Target, rubrerythrin from Anaeromonas (possibly a single domain of the protein): MGYTILDILDKLIQVEINIKNVYLEVAKITKFRRVNIVARILSKDKERHIEYYKEIREENSFELEEDIPFDIYDKISFLVNQFKTRIRIENFNTLDELLDYALEYEEMNKALLIDMQGRLLRKKEDNNTVAYKVLLEIIRERQKHISNIQNFIKPKNK

Starting binder, a 65-residue minibinder: MRRDLREIAREFKRRSRGADDDEFVDFVNDFLSSIDPEYLYDFLFIVDNDGNIDDEALEERLRRR

Folding the sequences together gives this model.
């Protein structure tokens, strides 16, 4: 039984579900209204990412001409599982704490995606694979989201 | 429904007025689901720590975008 980019997408979807649930729990337990609003917005962003990944999965469900070598998939699966253990419910007392957590998560997720892409790109021709193109699209979308969070945190002018 | 940030702020003020914490939590989830996604982070900029619209922040954000 072979592994494909669809199996990687399923793992990425589960990661997004986990972080979405962290933000929903923050919204439920916080006594600070602004933190509640921010946590719910962050959860909505994760909902959109999950739907985005599901759309990509559906679009590529019939293009399974390539298997991912088991040793590569096993390493990717280990990295994703290790990343998931870092997703924890925390008690955020300030908006800055929540936003710093959210930005760190997004940057680490992007780094994970780039590492996966590098492991899948074993030779020059691999940049034409479905797996490479899907990860590239996902990485680009992740960067847009990071930029949105950064723009909120950092004042642009004095 | 296409509402700009000023309309969103006005609606939020109206709906959040006098809400206790349970009412606020219930209202916010539905309210945020109705907002055009490109305004979500703009909305964060104009809300203060008490969950109220900061009118100065609103006008500053409108000037930028």
């Amino acid at each position: 039984m072979g592994y494909t980019i669809l199996d990687i997408l399923d793992k990425l979807i589960q990661v997004e579900i986990n972080i979405k649930n962290v933000y929903l729990e923050v919204a439920k337990i916080t006594k600070f209204r602004r933190v509640n609003i921010v946590a719910r917005i962050l959860s909505k962003d994760k909902e959109r990412h999950i739907e985005y990944y599901k759309e990509i999965r559906e679009e590529n469900s019939f293009e399974l001409e390539e298997d991912i070598p088991f040793d590569i998939y096993d390493k990717i699966s280990f990295l994703v599982n290790q990343f998931k253990t870092r997703i924890r419910i925390e008690n955020f007392n300030t908006l800055d704490e929540l936003l710093d957590y959210a930005l760190e998560y997004e940057e680490m997720n992007k780094a994970l995606l780039i590492d996966m892409q590098g492991r899948l790109l074993r030779k020059k021709e691999d940049n034409n694979t479905v797996a490479y193109k899907v990860l590239l699209e996902i990485i680009r979308e992740r960067q847009k989201h990071i930029s949105n969070i950064q723009n909120f945190i950092k004042p642009k002018n004095k | 429904m296409r509402r700009d940030l000023r309309e969103i702020a006005r609606e939020f003020k109206r709906r959040s007025r006098g809400a206790d914490d349970d009412e606020f939590v219930d209202f916010v989830n539905d309210f945020l689901s109705s907002i055009d996604p490109e305004y979500l982070y703009d909305f964060l900029f104009i809300v203060d720590n008490d969950g109220n619209i900061d009118d100065e922040a609103l006008e500053e954000r409108l000037r930028r975008r």

The site was a helical surface of the target, where the nonpolar I37, V38, I41, L42, L99, I149 and F152 lay alongside the charged R33, R34, R40, K44, D45 and R48. The starting binder met it mainly with its second and third helices and the loops flanking them. All structures and binding effects described here were predicted by computation, and none was measured in the laboratory. Each mutant was made from, and compared with, the current lead, which was initially the starting binder. Substitutions always refer to the binder.

Following F12R and F43M, predicted binding to the target was greatly reduced. F12 in the first helix and F43 in the third had both packed against target I37, and the mutant could not be placed reliably on the target. Losing aromatic cover over I37 was a plausible cause, although the two substitutions could not be separated. Neither was kept.

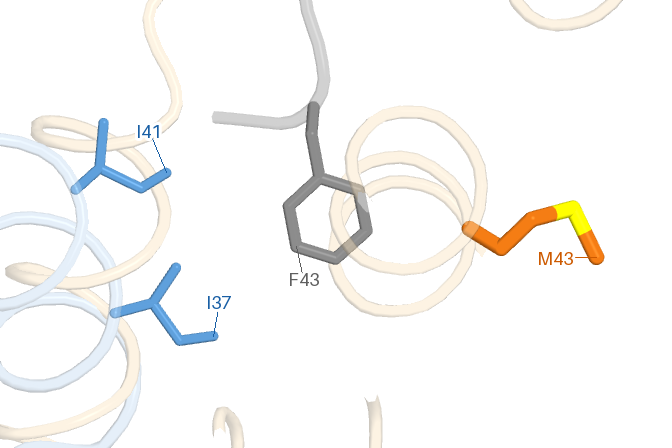
F43M, laid onto the earlier design's pose, near target I37 and I41, with the old side chain in gray, the new one in orange and target residues in blue. Here and below, any dashes link polar atoms that lie close in one sampled model; the discussion ignores those that don't recur across predictions.

The R61Y mutant showed no real gain or loss in predicted binding. Neither arginine nor tyrosine at this fourth-helix position made lasting contact with the target, and the lead was unchanged.

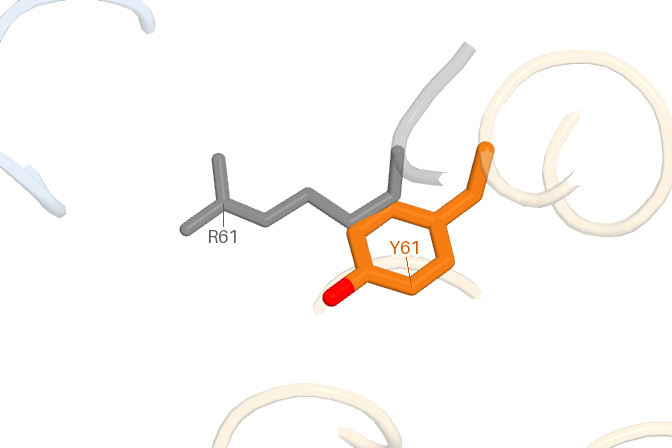
R61Y, with no target residue near enough to be drawn.

Introduced into the current lead, L40Y and G51F produced a loss in predicted binding. L40 in the third helix had rested on target I41, while the loop residue G51 had only grazed target R33. The mutant had no dependable pose, so it was unclear whether either larger ring crowded the interface or the loop needed the flexibility of glycine. Both were discarded.

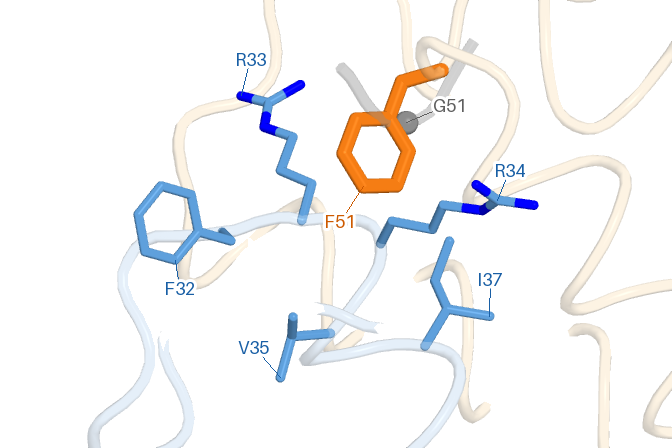
G51F, laid onto the earlier design's pose, near target F32, R33, R34, V35 and I37.

When V25G was applied, predicted binding went up. V25 in the second helix had made only glancing contact with target N36 and R40, whereas the backbone of G25 hydrogen-bonded to R40. Binder F24 gained packing on target N36 and binder V28 on target R40, although binder N29 lost its hydrogen bond to R40. Removing the branched side chain probably let the helix settle closer, outweighing the usual cost of glycine in a helix. This mutant became the lead.

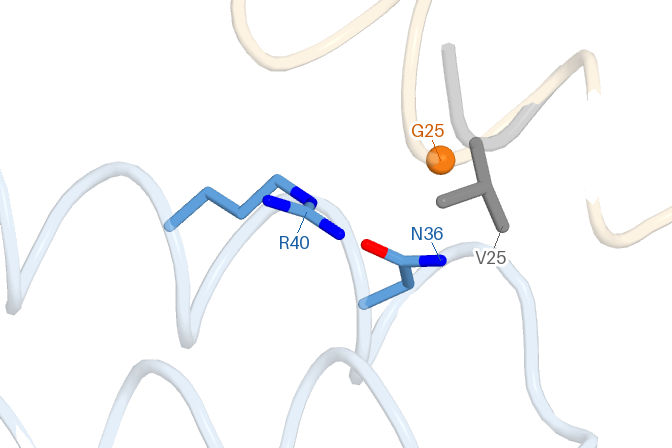
V25G beside target N36 and R40.

Following F45M, predicted binding was essentially unaltered. F45 in the third helix had packed on target F152 and P155, while methionine merely brushed target R34. Elsewhere, binder N29 and L32 gave up packing on target R40 and gained contacts with target K44 and I37, respectively, and binder N49 exchanged its hydrogen bond to target R34 for a backbone one with target R33. These shifts may have offset each other, and the substitution was not adopted.

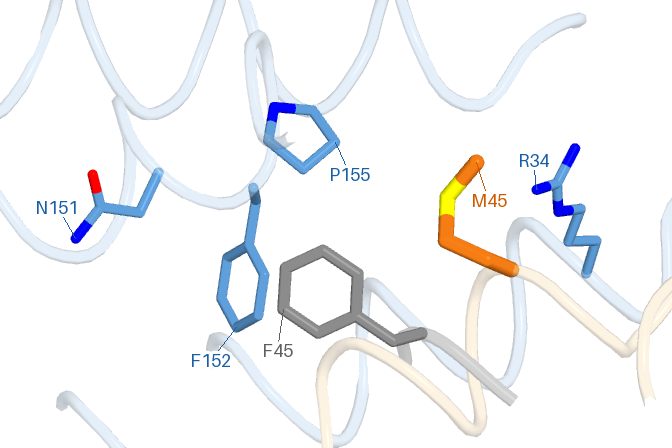
F45M with target R34, N151, F152 and P155.

The L44R mutant was predicted to bind about as well as the lead. Arginine packed on target V38, I41 and F152 just as leucine had from this third-helix position, presumably using the nonpolar stem of its side chain. The lead kept L44.

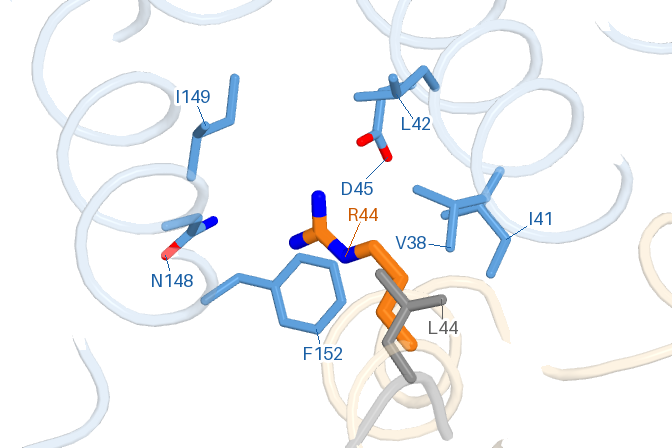
L44R among target V38, I41, L42, D45, N148, I149 and F152.

Introduced together, L44A and R61Y produced a gain in predicted binding. Alanine gave up the leucine contacts with target V38 and I41 but still packed on target F152, and its backbone formed a hydrogen bond to target R34, while binder N49 lost its own bond to R34. Y61 again stayed clear of the target. Since R61Y alone had been neutral in an earlier lead, L44A was the likelier contributor, perhaps by allowing a closer approach of the backbone, but it was not tested alone. Both were carried forward.

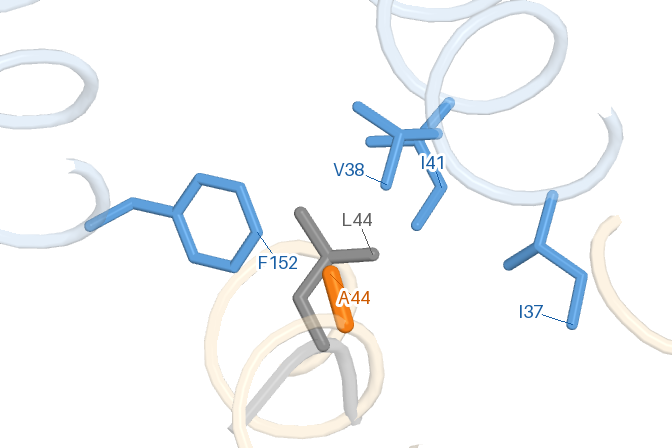
L44A with target I37, V38, I41 and F152.

When N49Q was applied, predicted binding stayed flat. Both amides in this loop position lay at the fringe of target R33 and R34, and the extra length of glutamine found no firm partner. N49 was retained.

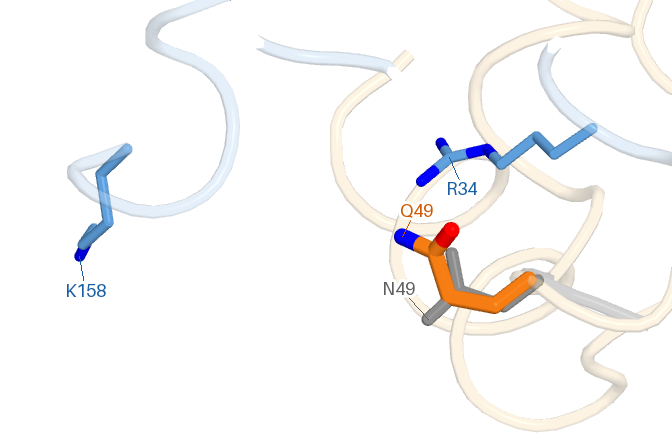
N49Q near target R34 and K158.

Following Y41W and A44F, predicted binding was reduced. Y41 in the third helix had packed on target I41, L42, D45 and F152 and hydrogen-bonded to D45. Tryptophan reached target I149 but lost the D45 contacts. F44 spread across target V38, L95, L99 and F152 without the backbone bond that A44 had made to target R34. Binder N49 regained its bond to R34, and binder L40 lost its packing on target I41. The two large rings may have competed for the same space, and the pair was rejected.

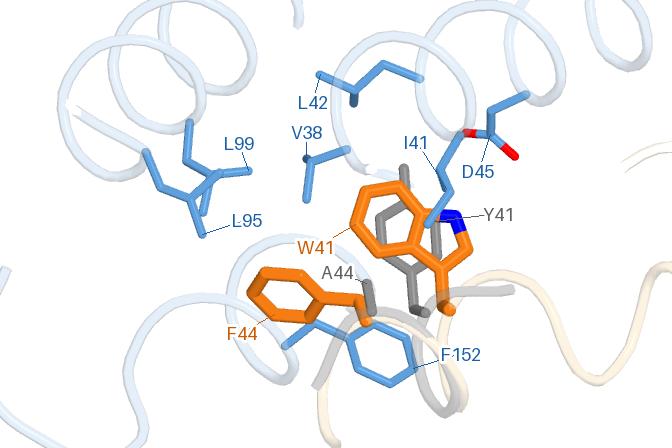
Y41W and A44F with target V38, I41, L42, D45, L95, L99 and F152.

The D26A mutant brought neither gain nor loss in predicted binding. This second-helix position had no persistent target contact with or without its charge, and the lead stood.

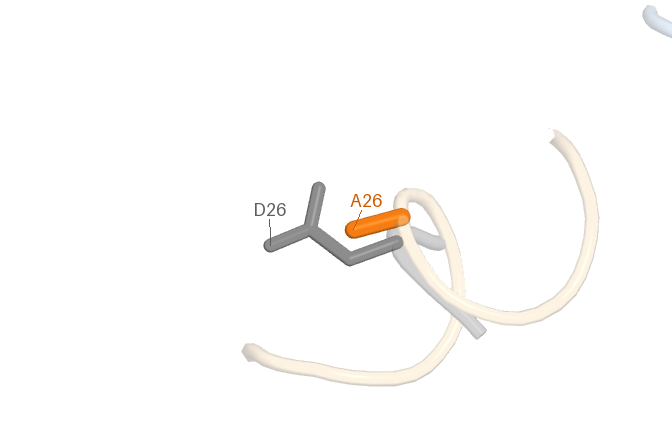
D26A, with no target residue near enough to be drawn.

Introduced alone into the current lead, Y41W produced a gain in predicted binding. Like tyrosine, tryptophan packed on target I41, L42 and F152 and hydrogen-bonded to target D45, but it also reached target V38, L99 and I149. The indole apparently suited this patch by combining a broad nonpolar face with a hydrogen-bond donor. The comparison also implicated A44F in the earlier loss: with W41 present, phenylalanine probably took up room around V38 and L99 that alanine left free. The Y41W mutant became the lead.

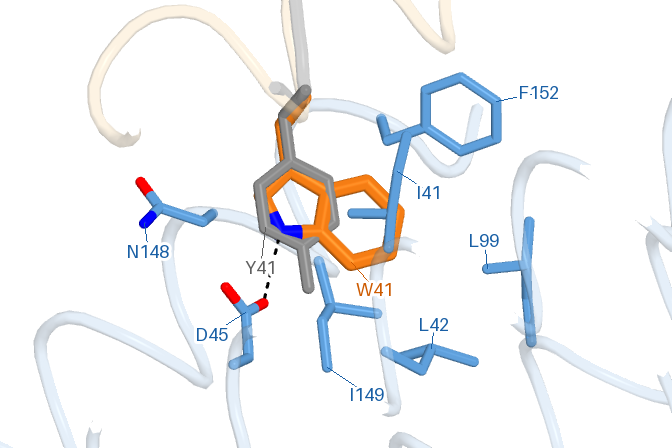
Y41W with target I41, L42, D45, L99, N148, I149 and F152.

When F12V and D48Q were applied, predicted binding fell sharply. F12 had by then only a marginal contact with target I37, which valine lost, and both aspartate and glutamine at loop position 48 only skimmed target R34. These small differences did not explain the result. F12 might have supported the binder's own fold, or the charge of D48 might have helped near the basic target surface. Neither substitution was kept.

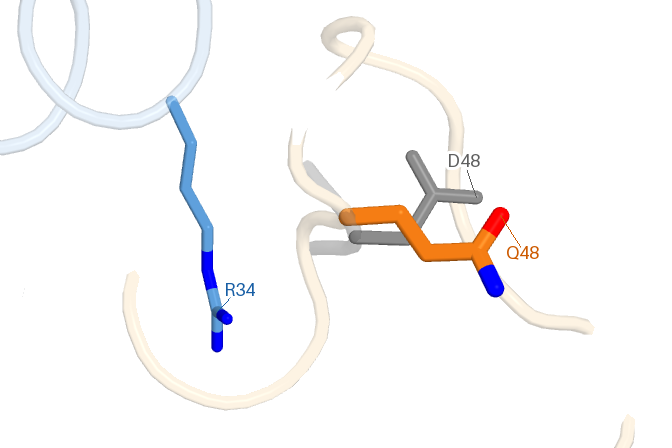
D48Q near target R34.

Following L32G, predicted binding was greatly reduced. L32 in the second helix had packed on target I41 and against target R40 and K44, whereas glycine retained only a faint contact with K44. New packing of binder F45 on target P155 did not compensate. Unlike the substitution at position 25, this one removed a well-packed side chain, probably leaving a cavity and loosening the helix. L32 was retained.

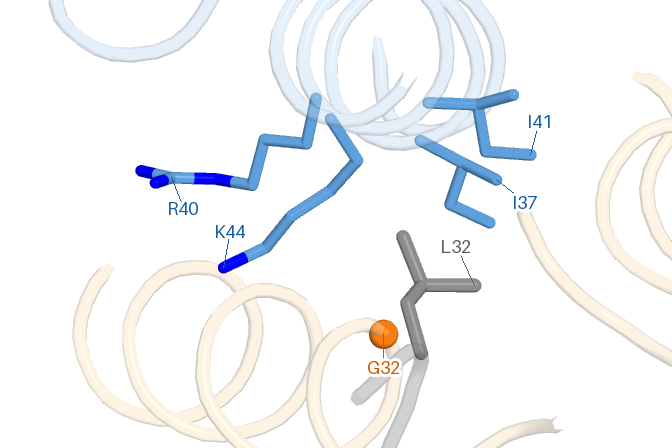
L32G with target I37, R40, I41 and K44.

The mutant carrying L40H and F45M was predicted to bind better. Histidine kept the leucine contact with target I41 and added packing on target K44, while methionine packed on target F152 as phenylalanine had. The backbone bond from binder G25 to target R40, which had lapsed in the lead, reappeared. A compact polar ring may have suited the boundary between I41 and K44, and F45M had earlier been neutral, but that was in a different background and L40H was not tested alone. Both entered the lead.

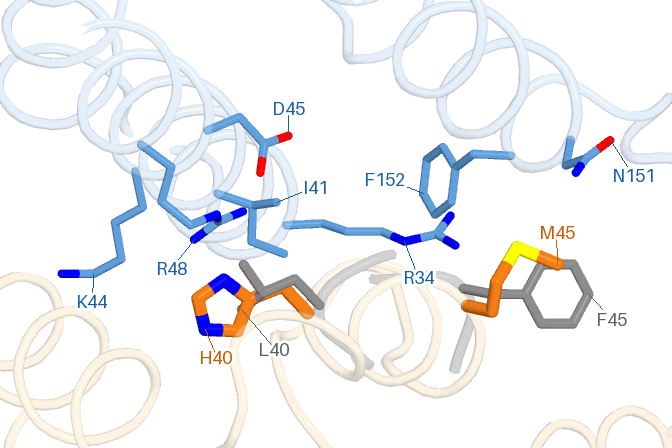
L40H and F45M with target R34, I41, K44, D45, R48, N151 and F152.

Introduced into the current lead, F43T produced a large loss in predicted binding. F43 had packed on target I37, and the threonine mutant had no reliable bound pose. Together with the earlier mutant containing F43M, this suggested that the aromatic ring was needed to cover I37, to brace the binder's helices, or both. The substitution was discarded.

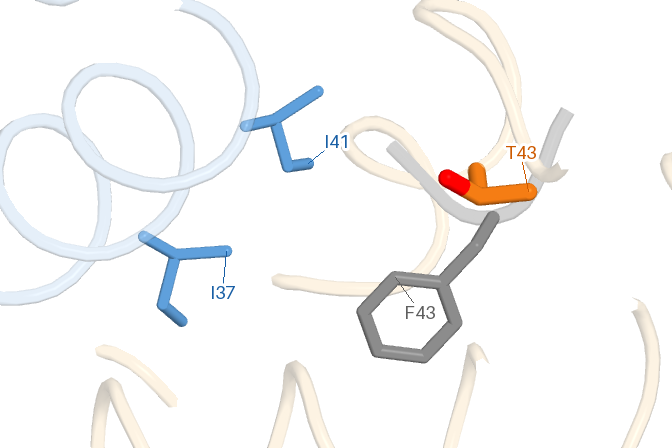
F43T, laid onto the earlier design's pose, near target I37 and I41.

When D21E and A57E were applied, predicted binding stayed level. Glutamate preserved the salt bridge from loop position 21 to target R33. In the fourth helix, where A57 had made no lasting contact, E57 formed a salt bridge with target K156, but binder R64 also came close to that lysine. Repulsion between the like charges may have cancelled any benefit, and the lead was unchanged.

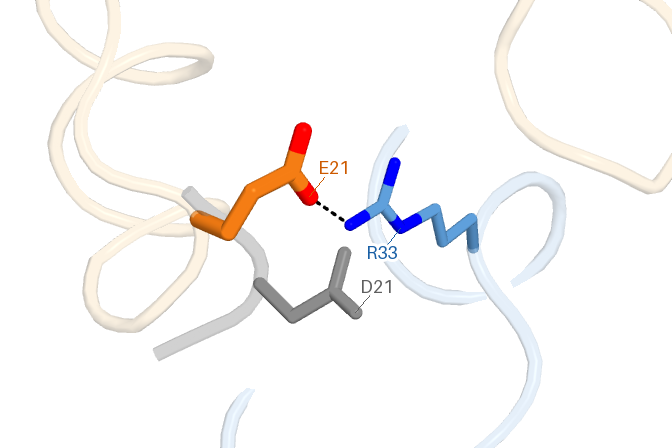
D21E beside target R33.

Following D50F, predicted binding was effectively unaltered. This loop position was only in passing contact with target R33 as either aspartate or phenylalanine, so the ring found little to pack against. D50 was retained.

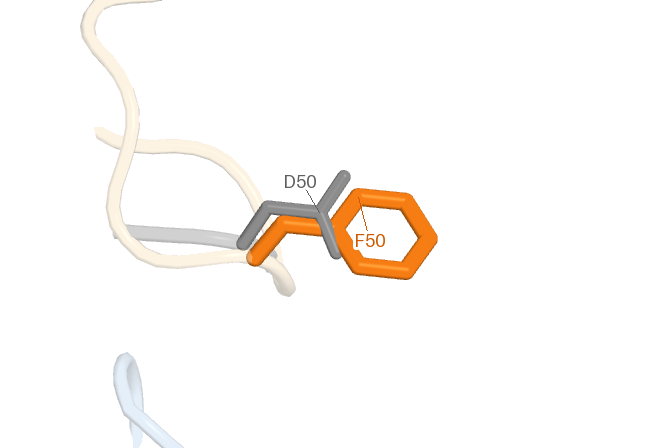
D50F, with no target residue near enough to be drawn.

The F24E mutant was predicted to bind worse. F24 in the second helix had packed on target R33, N36 and I37. Glutamate replaced that packing with a salt bridge to R33, and binder D21 lost its own bridge to the same arginine. The substitution thus appeared to sacrifice nonpolar contact merely to give R33 a different partner, and it was rejected.

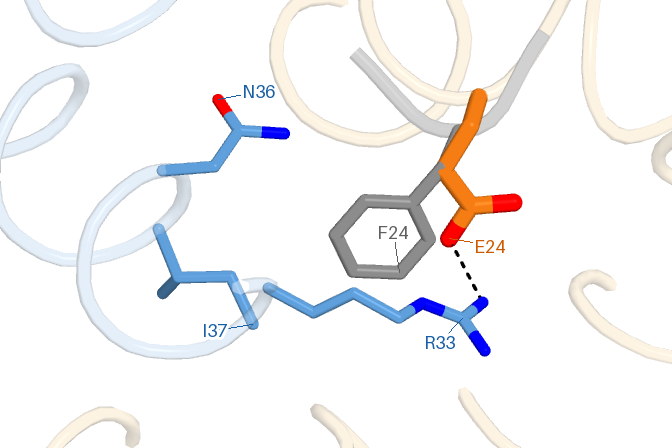
F24E with target R33, N36 and I37.

The best design overall carried V25G, L40H, Y41W, L44A, F45M and R61Y. It was predicted to bind far better than the starting binder, and its interface was modelled with confidence.

Final binder: MRRDLREIAREFKRRSRGADDDEFGDFVNDFLSSIDPEYHWDFAMIVDNDGNIDDEALEEYLRRR

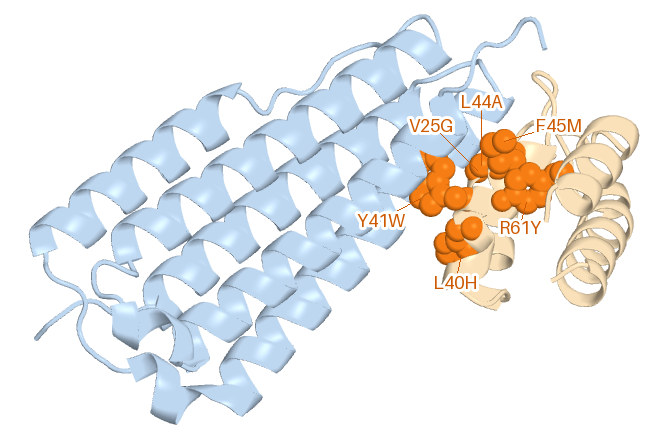
The whole final complex, with the target in pale blue, the binder in pale orange and the side chains that differ from the start as orange spheres.

Taken together, the predictions favored a binder that covered the target's nonpolar ridge with large hydrophobic side chains: F24 and F43, joined by V28, over target I37, and L32 over target I41. They favored tryptophan at binder position 41, filling the patch formed by target V38, I41, L42, L99, I149 and F152 while hydrogen-bonding to target D45. Small residues were preferred at positions 25 and 44, with glycine bringing the backbone to target R40 and alanine probably leaving room for W41. Histidine at position 40 and methionine at position 45 were favored as a pair, lying against target I41 and K44 and against target F152, respectively.

Around this core, the favored design met the target's basic residues with an acidic side chain at position 21 for R33, the polar N29 and S33 for K44, the backbone of V47 for R34, and packing by P37 on R48. The predictions argued against replacing F24, L32 or F43 with small or charged residues, and against a second large ring at position 44 beside W41. Paired substitutions involving positions 12 and 48, and L40Y with G51F, also called for caution, although the individual causes were unresolved. The substitutions tried at the peripheral positions 26, 49, 50, 57 and 61 offered no clear predicted benefit of their own.